# Fitting a minibinder to a DUF427 domain-containing protein

The surface covered on this target, a DUF427 domain-containing protein, is an exposed strand flanked by loops bearing aromatic and charged side chains. An 85-residue minibinder meets it mainly with its second helix, a short strand and the following loop. All structures and binding outcomes here are computed, not measured.

Target sequence: MQSPQPIPPKPGQESVWDYPRPPRLEPTQKHIQVICNGVTVADTHRAYRVLETSHPPVYYIPLEDINQTYLLPSPRTTFCEWKGQGRYYTLAIGNVQLPNVAWYYSDPTPAFAAIKNYVAFYAAPMEGCYVDGEKVTPQPGSFYGGWITQDIVGPFKGEPGSWGW

Starting binder sequence: GFKKDTPEEYEKAYKKLAKEGTYSEKTGEAYYRLITLHKMLIEARKDPEAIFENADGNIMNVEQVKERIKEVQAELEKALEKDNQ

Co-folded model of the target and the binder:
């Protein structure tokens, strides 16, 4: 395990190393969009973001702001000690199917009750994910789904040598 | 092992505690974490591809899940002792 070397944030930036553990849930009014195969999958100003040490924010989008005809249930599951059992969607748009690219918690822990059935998306498989119009850079590592924008500084868990962060 | 340590038994114990008395936030969190950790063991028997994340955000294998359970059980015992003072 390599020691992280946090990047000092400039004015207007957040360091993920200032985020708490256990994770904090907070609402955001930022404009969140997910674009895939030429269509808007999600568009909201009512997301929550999860903030956790070493991770860029993960945005959770209310189902009412997602085109749910594109969401197919998937048998994949993961488990987070803090949030509970994670469940997944496959995204299907026309002839494009992207397996296991979105997840949600149908029975989250009490601390995360506000995001029950809200959906988070991996950015890498999408045509684009946007925060206030800025295209997101996906968090490194295939398991983590944080969204990096220029106001978020690392280093980020998922980079080489980041095990144990 | 954890013969009789099932998610259902932890859930039952938590509901009983919630009905009968005051408990700390730490006690409640420990119960919920144990429920989740034991579900991980059950899922590992069904799906070797399942991914398990501990409280520090690190991926665990089955042996690490078992060790994590022991740690959280100790946390629960301490929290319960403190609640009963």
């Amino acid at each position: 395990m390599q020691s992280p070397q946090p990047i000092p944030p400039k004015p207007g930036q957040e360091s993920v190393w200032d985020y708490p553990r256990p994770p904090r849930l907070e609402p955001t009014q930022k404009h969140i969009q997910v674009i895939c195969n030429g269509v808007t999958v999600a568009d909201t100003h009512r997301a929550y973001r999860v903030l956790e040490t070493s991770h860029p924010p993960v945005y959770y989008i209310p189902l009412e702001d997602i085109n749910q005809t594109y969401l197919l249930p998937s048998p994949r599951t993961t488990f987070c000690e803090w949030k509970g059992q994670g469940r997944y969607y496959t995204l299907a748009i026309g002839n494009v199917q992207l397996p296991n690219v979105a997840w949600y918690y149908s029975d989250p822990t009490p601390a995360f009750a506000a995001i029950k059935n809200y959906v988070a998306f991996y950015a890498a498989p999408m045509e684009g994910c946007y925060v206030d119009g800025e295209k997101v850079t996906p968090q490194p590592g295939s398991f983590y789904g944080g969204w990096i924008t220029q106001d978020i500084v690392g280093p980020f868990k998922g980079e080489p040598g980041s095990w144990g962060w | 092992g954890f013969k009789k340590d099932t998610p259902e038994e932890y859930e039952k114990a938590y509901k009983k505690l919630a009905k009968e008395g005051t408990y700390s936030e730490k006690t409640g969190e420990a119960y919920y974490r144990l429920i989740t950790l034991h579900k991980m063991l059950i899922e590992a028997r069904k799906d070797p591809e399942a991914i398990f994340e501990n409280a520090d955000g690190n991926i665990m294998n089955v042996e690490q899940v078992k060790e994590r359970i022991k740690e959280v059980q100790a946390e629960l015992e301490k929290a319960l002792e403190k609640d009963n003072q």

Each round changes the working design, meaning the best binder so far, and is judged against it.

## Round 1

Q: Binder T36 grazes target F79 to E81 and G84, E43 rests against target T77 and F79, and the D56 and G57 backbones hydrogen-bond to target R21, Y144 and K157 between them. Might T36->V + E43->V + D56->Y + G57->S make a weaker binder in the model?

A: Not weaker; it is predicted to be far stronger, and becomes the working design. V36 meets target G84, V43 keeps target F79, Y56 lies against target R21, and S57 retains the backbone bond to target Y144. Binder K39 gains a salt bridge to target D107, while binder A50 and I51 engage target T77. The valines may suit the nonpolar surroundings of target F79, but no single change can be credited.

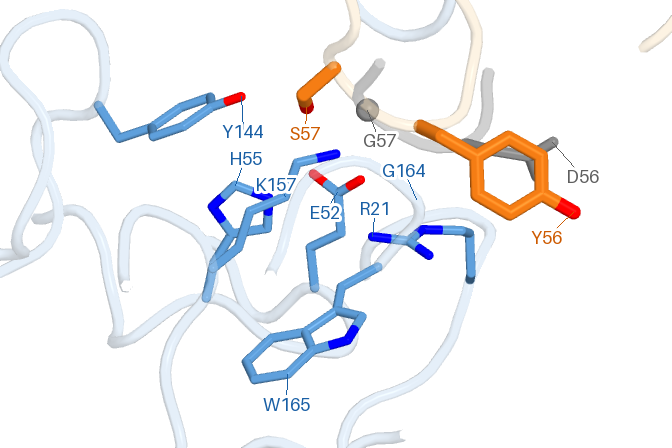
Binder D56->Y + G57->S, with old side chains gray, new ones orange, and target residues including R21, Y144 and K157 blue. Each close-up shows one of several predicted models, with close polar atoms joined by dashes; only those that persist from model to model count as bonds in the text.

## Round 2

Q: In the binder's loops, A50 touches target T77 and N58 hydrogen-bonds to target K157. Does A50->M + N58->Y impair predicted binding?

A: Yes, predicted binding is impaired, so both are dropped. M50 reaches target F79 and Y58 meets target G164 and W165, but binder positions 56 and 58 lose their bonds to target K157. Backbone bonds to target T77 and W82 also go. The added packing probably fails to repay those losses.

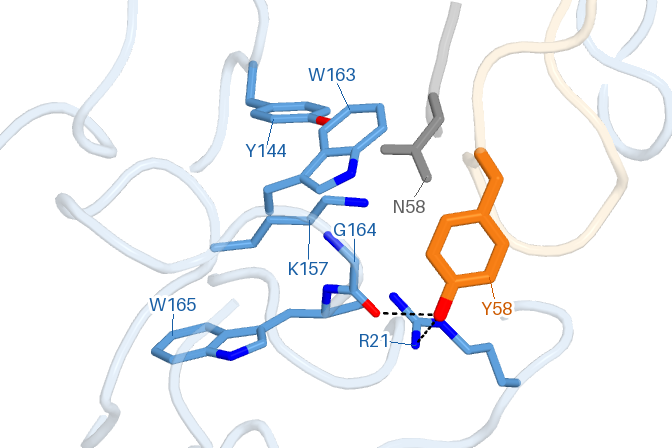
Binder N58->Y near target K157, G164 and W165.

## Round 3

Q: Binder loop residue A55 nestles against target W82, its backbone bonding to target E81 and W82. Good or bad for modelled binding: A55->L?

A: Very bad, by prediction, and alanine stays. Leucine keeps those bonds and adds packing with target E81, but binder R33 loses target W82 and binder A50 loses target T77. A larger side chain may push its neighbours out of place.

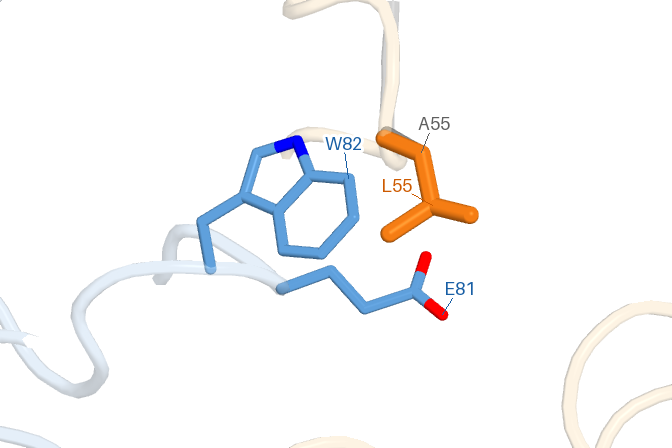
Binder A55->L beside target E81 and W82.

## Round 4

Q: K39, on the binder's second helix, leans on target F79 and forms a salt bridge with target D107. Could you tell me whether K39->A weakens computed binding?

A: Computed binding is stronger, in fact, and A39 is carried forward. Alanine only brushes target F79 and has no salt bridge, so the contacts do not explain the gain.

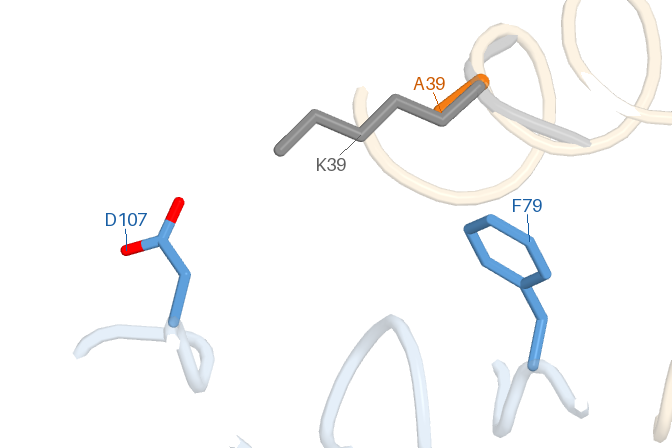
Binder K39->A with target F79 and D107.

## Round 5

Q: N54, just past the binder's strand, makes only faint contact with target E81. Is N54->Y expected to impair binding?

A: Yes, predicted binding is severely impaired, and N54 stays. The variant cannot be placed reliably on the target. Asparagine adopts backbone shapes that tyrosine disfavors, so it may matter for shaping the loop.

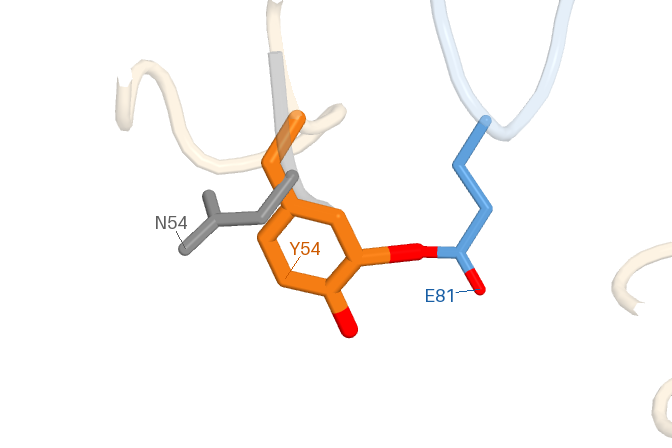
Binder N54->Y next to target E81.

## Round 6

Q: E29, on the binder's second helix, just reaches target P22. Is E29->F good or bad for predicted binding?

A: Good, the prediction says, and F29 joins the working design. Its ring settles against target P22, W82 and A111, a nonpolar patch that probably suits phenylalanine better than charged glutamate.

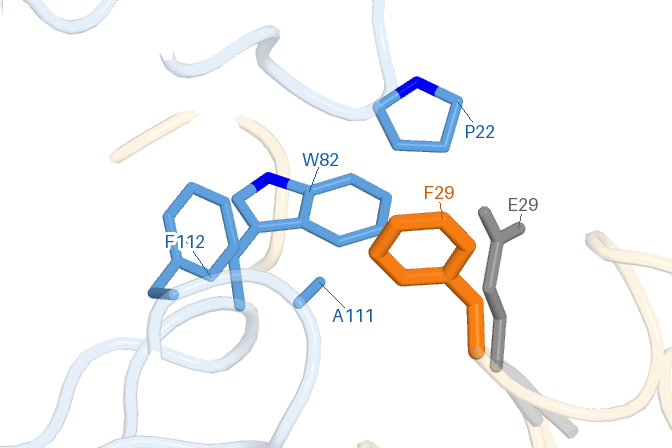
Binder E29->F among target P22, W82, A111 and F112.

## Round 7

Q: Binder F29 covers that patch, while A55 sits against target W82 and bonds through its backbone to target E81 and W82. Would F29->I + A55->P make a weaker binder in the model?

A: Yes, it is predicted to be far weaker, and neither is kept. No dependable bound arrangement emerges. Proline lacks a backbone NH and restricts loop shape, which could disturb those bonds, though this round cannot separate the changes.

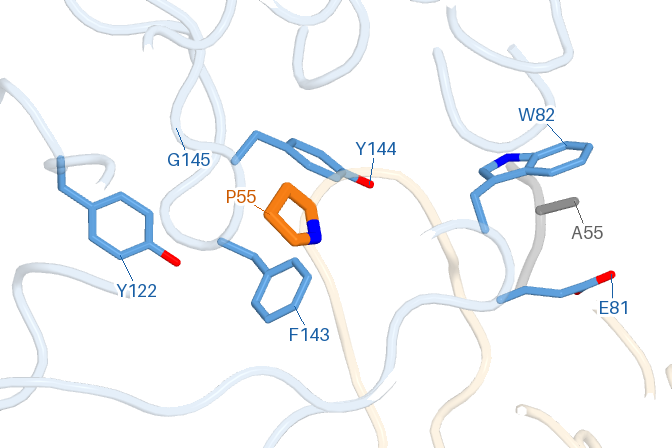
Binder A55->P laid onto the earlier design's pose, near target E81, W82 and Y144.

## Round 8

Q: Binder F29 contacts target P22, W82 and A111, and R33 touches target W82 and forms a salt bridge with target E81. Binder E49 skims target T77, and Y56 engages target R21 and K157. Does F29->W + R33->Q + E49->G + Y56->I impair modelled binding?

A: Yes, modelled binding suffers greatly, and the set is discarded. The binder's placement becomes uncertain. Removing the charge that pairs with target E81 is one plausible cause, but any of the four could contribute.

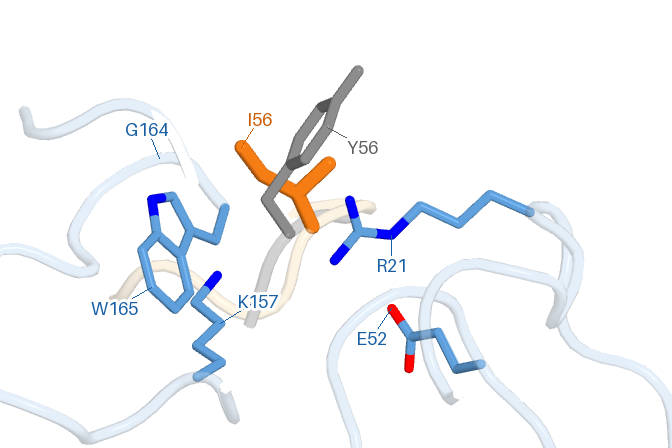
Binder Y56->I with target R21, E52 and K157.

## Round 9

Q: Binder N58 now hydrogen-bonds to target K157 and the backbone of target W163. Good or bad for computed binding: N58->I?

A: Bad, by a wide computed margin, so N58 remains. There is no trustworthy complex to inspect, but isoleucine's side chain cannot hydrogen-bond. Together with round 2, this suggests a preference for a compact polar partner to target K157.

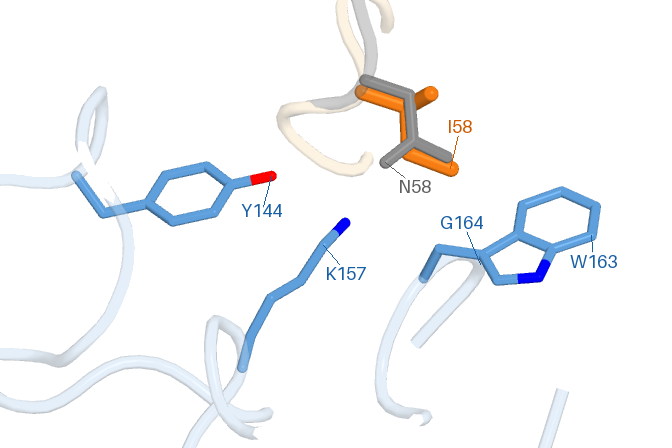
Binder N58->I near target Y144, K157 and W163.

## Round 10

Q: The ring of binder F29 lies across target P22, W82 and A111. I wonder, does F29->I alone weaken predicted binding?

A: Yes, the prediction is a weaker binder, and F29 stays. Isoleucine only grazes target P22 and W82, and binder N58 loses its bond to target W163. The shorter, branched side chain apparently cannot span the patch. This drop is smaller than in round 7, implying that proline added harm there.

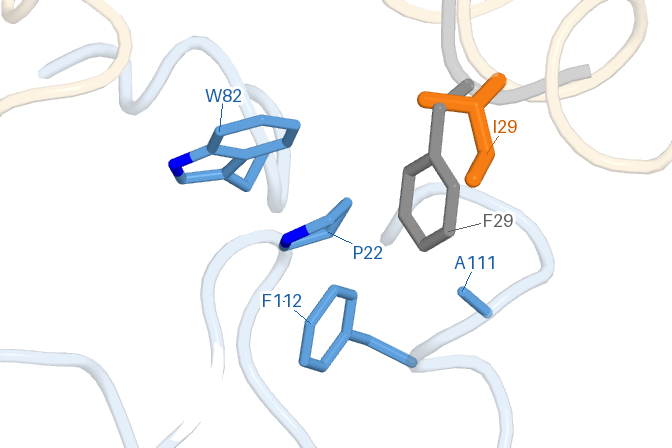
Binder F29->I facing target P22, W82 and A111.

## Round 11

Q: Binder L37 touches target E81, A39 brushes target F79, and S57 holds target Y144. On the binder's strand, E53 pairs backbones with target F79 and E81 and contacts target F143. Does L37->V + A39->F + E53->R + S57->A impair binding in the model?

A: Yes, the predicted loss is large, and none is adopted. No convincing docked structure results. Charge reversal at binder position 53 or bulk at 39 might be responsible, but neither is isolated.

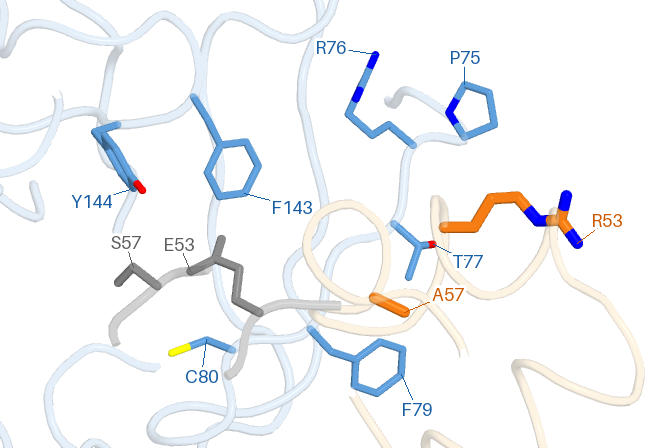
Binder S57->A + E53->R laid onto the earlier design's pose, with target F79, F143 and Y144.

## Round 12

Q: Binder Y32 rests on target T109 and P110, I51 on target T78 and F143, F52 on target F79, and A55 on target W82. Is Y32->V + I51->T + F52->I + A55->Y good or bad for predicted binding?

A: Very bad in the prediction, so the working design stands. The complex is too uncertain to read. Three packing side chains shrink while binder position 55 grows, so lost contact, crowding or both could be involved.

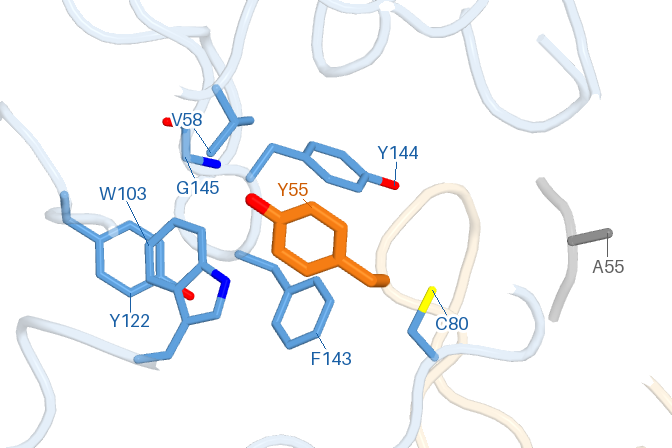
Binder A55->Y laid onto the earlier design's pose, among target C80, W103, Y122 and Y144.

## Round 13

Q: Binder strand residue I51 pairs backbones with target T77 and F79 and contacts target T78 and F143. Might I51->F weaken computed binding?

A: Yes, computed binding is far weaker, and I51 stays. Phenylalanine keeps the pairing and target T78 but loses target F143. Binder A50 and N58 also lose target T77 and W163, respectively. The ring may be too bulky to fit without shifting the binder.

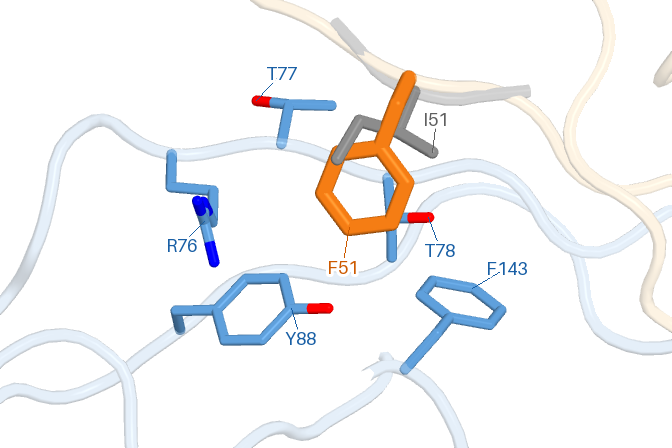
Binder I51->F beside target T77, T78 and F143.

## Round 14

Q: On the binder's second helix, A39 lightly touches target F79 and M40 presses against it. Does A39->S + M40->F impair predicted binding?

A: No, it improves predicted binding, and both enter the working design. S39 stays marginal while F40 meets target F79. Binder V36 gains target F79, F52 gains target E81, and the A55 backbone bonds to target R21, though some contacts elsewhere disappear. Snugger aromatic packing around target F79 is a plausible reason, but the credit belongs to the pair.

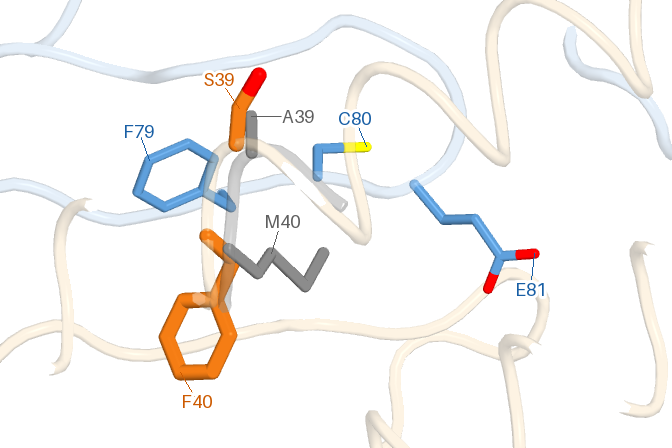
Binder A39->S + M40->F with target F79, C80 and E81.

## Round 15

Q: Binder I51 still touches target T78 and F143, with a backbone bond to target F79. Good or bad for modelled binding: I51->S?

A: Neither; modelled binding is about the same, and the working design keeps I51. Serine preserves the backbone bond but gives up the packing. That packing therefore seems dispensable, which points to bulk as the trouble in round 13.

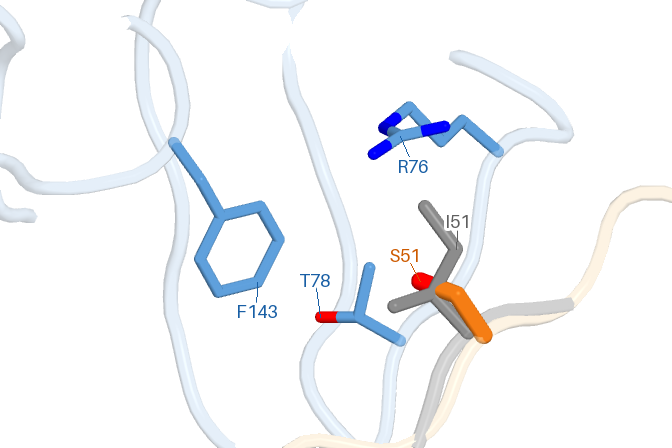
Binder I51->S near target R76, T78 and F143.

## What this target wants from a binder

The best design of the series comes from round 14 and is predicted to bind far better than the start, with a confidently modelled interface. It carries E29->F + T36->V + K39->S + M40->F + E43->V + D56->Y + G57->S.

Final binder sequence: GFKKDTPEEYEKAYKKLAKEGTYSEKTGFAYYRLIVLHSFLIVARKDPEAIFENAYSNIMNVEQVKERIKEVQAELEKALEKDNQ

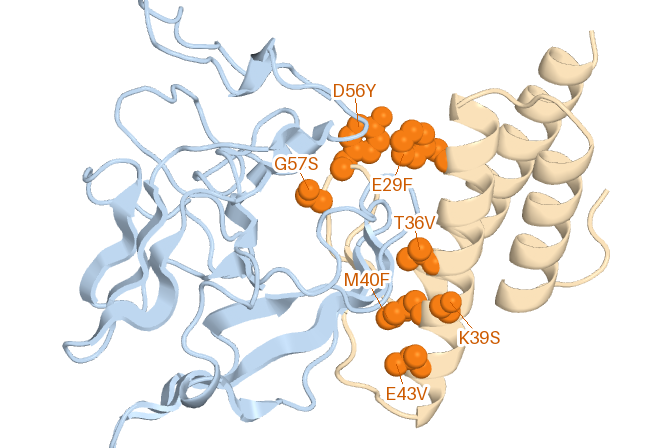
The whole final complex, with the target pale blue, the binder pale orange and side chains that differ from the start as orange spheres.

The predictions favor a binder that pairs its strand, through the backbones of positions 51 and 53, with target F79 and E81, and covers the nearby nonpolar surface. Phenylalanine at binder position 29 suits target P22, W82 and A111 better than glutamate or isoleucine does. Binder V36, F40, V43 and F52 surround target F79, although none was tested alone. A small residue serves at binder position 39, with no need for a salt bridge.

The favored design also keeps its polar partners: binder R33 and R68 for target E81, binder S57 for target H55 and Y144, and binder N58 for target K157. In the binder's loop, the predictions favor retaining N54, a small A55 and a hydrogen-bonding N58. They disfavor tyrosine at 54, leucine and probably proline at 55, isoleucine at 58, and a bulky ring at strand position 51.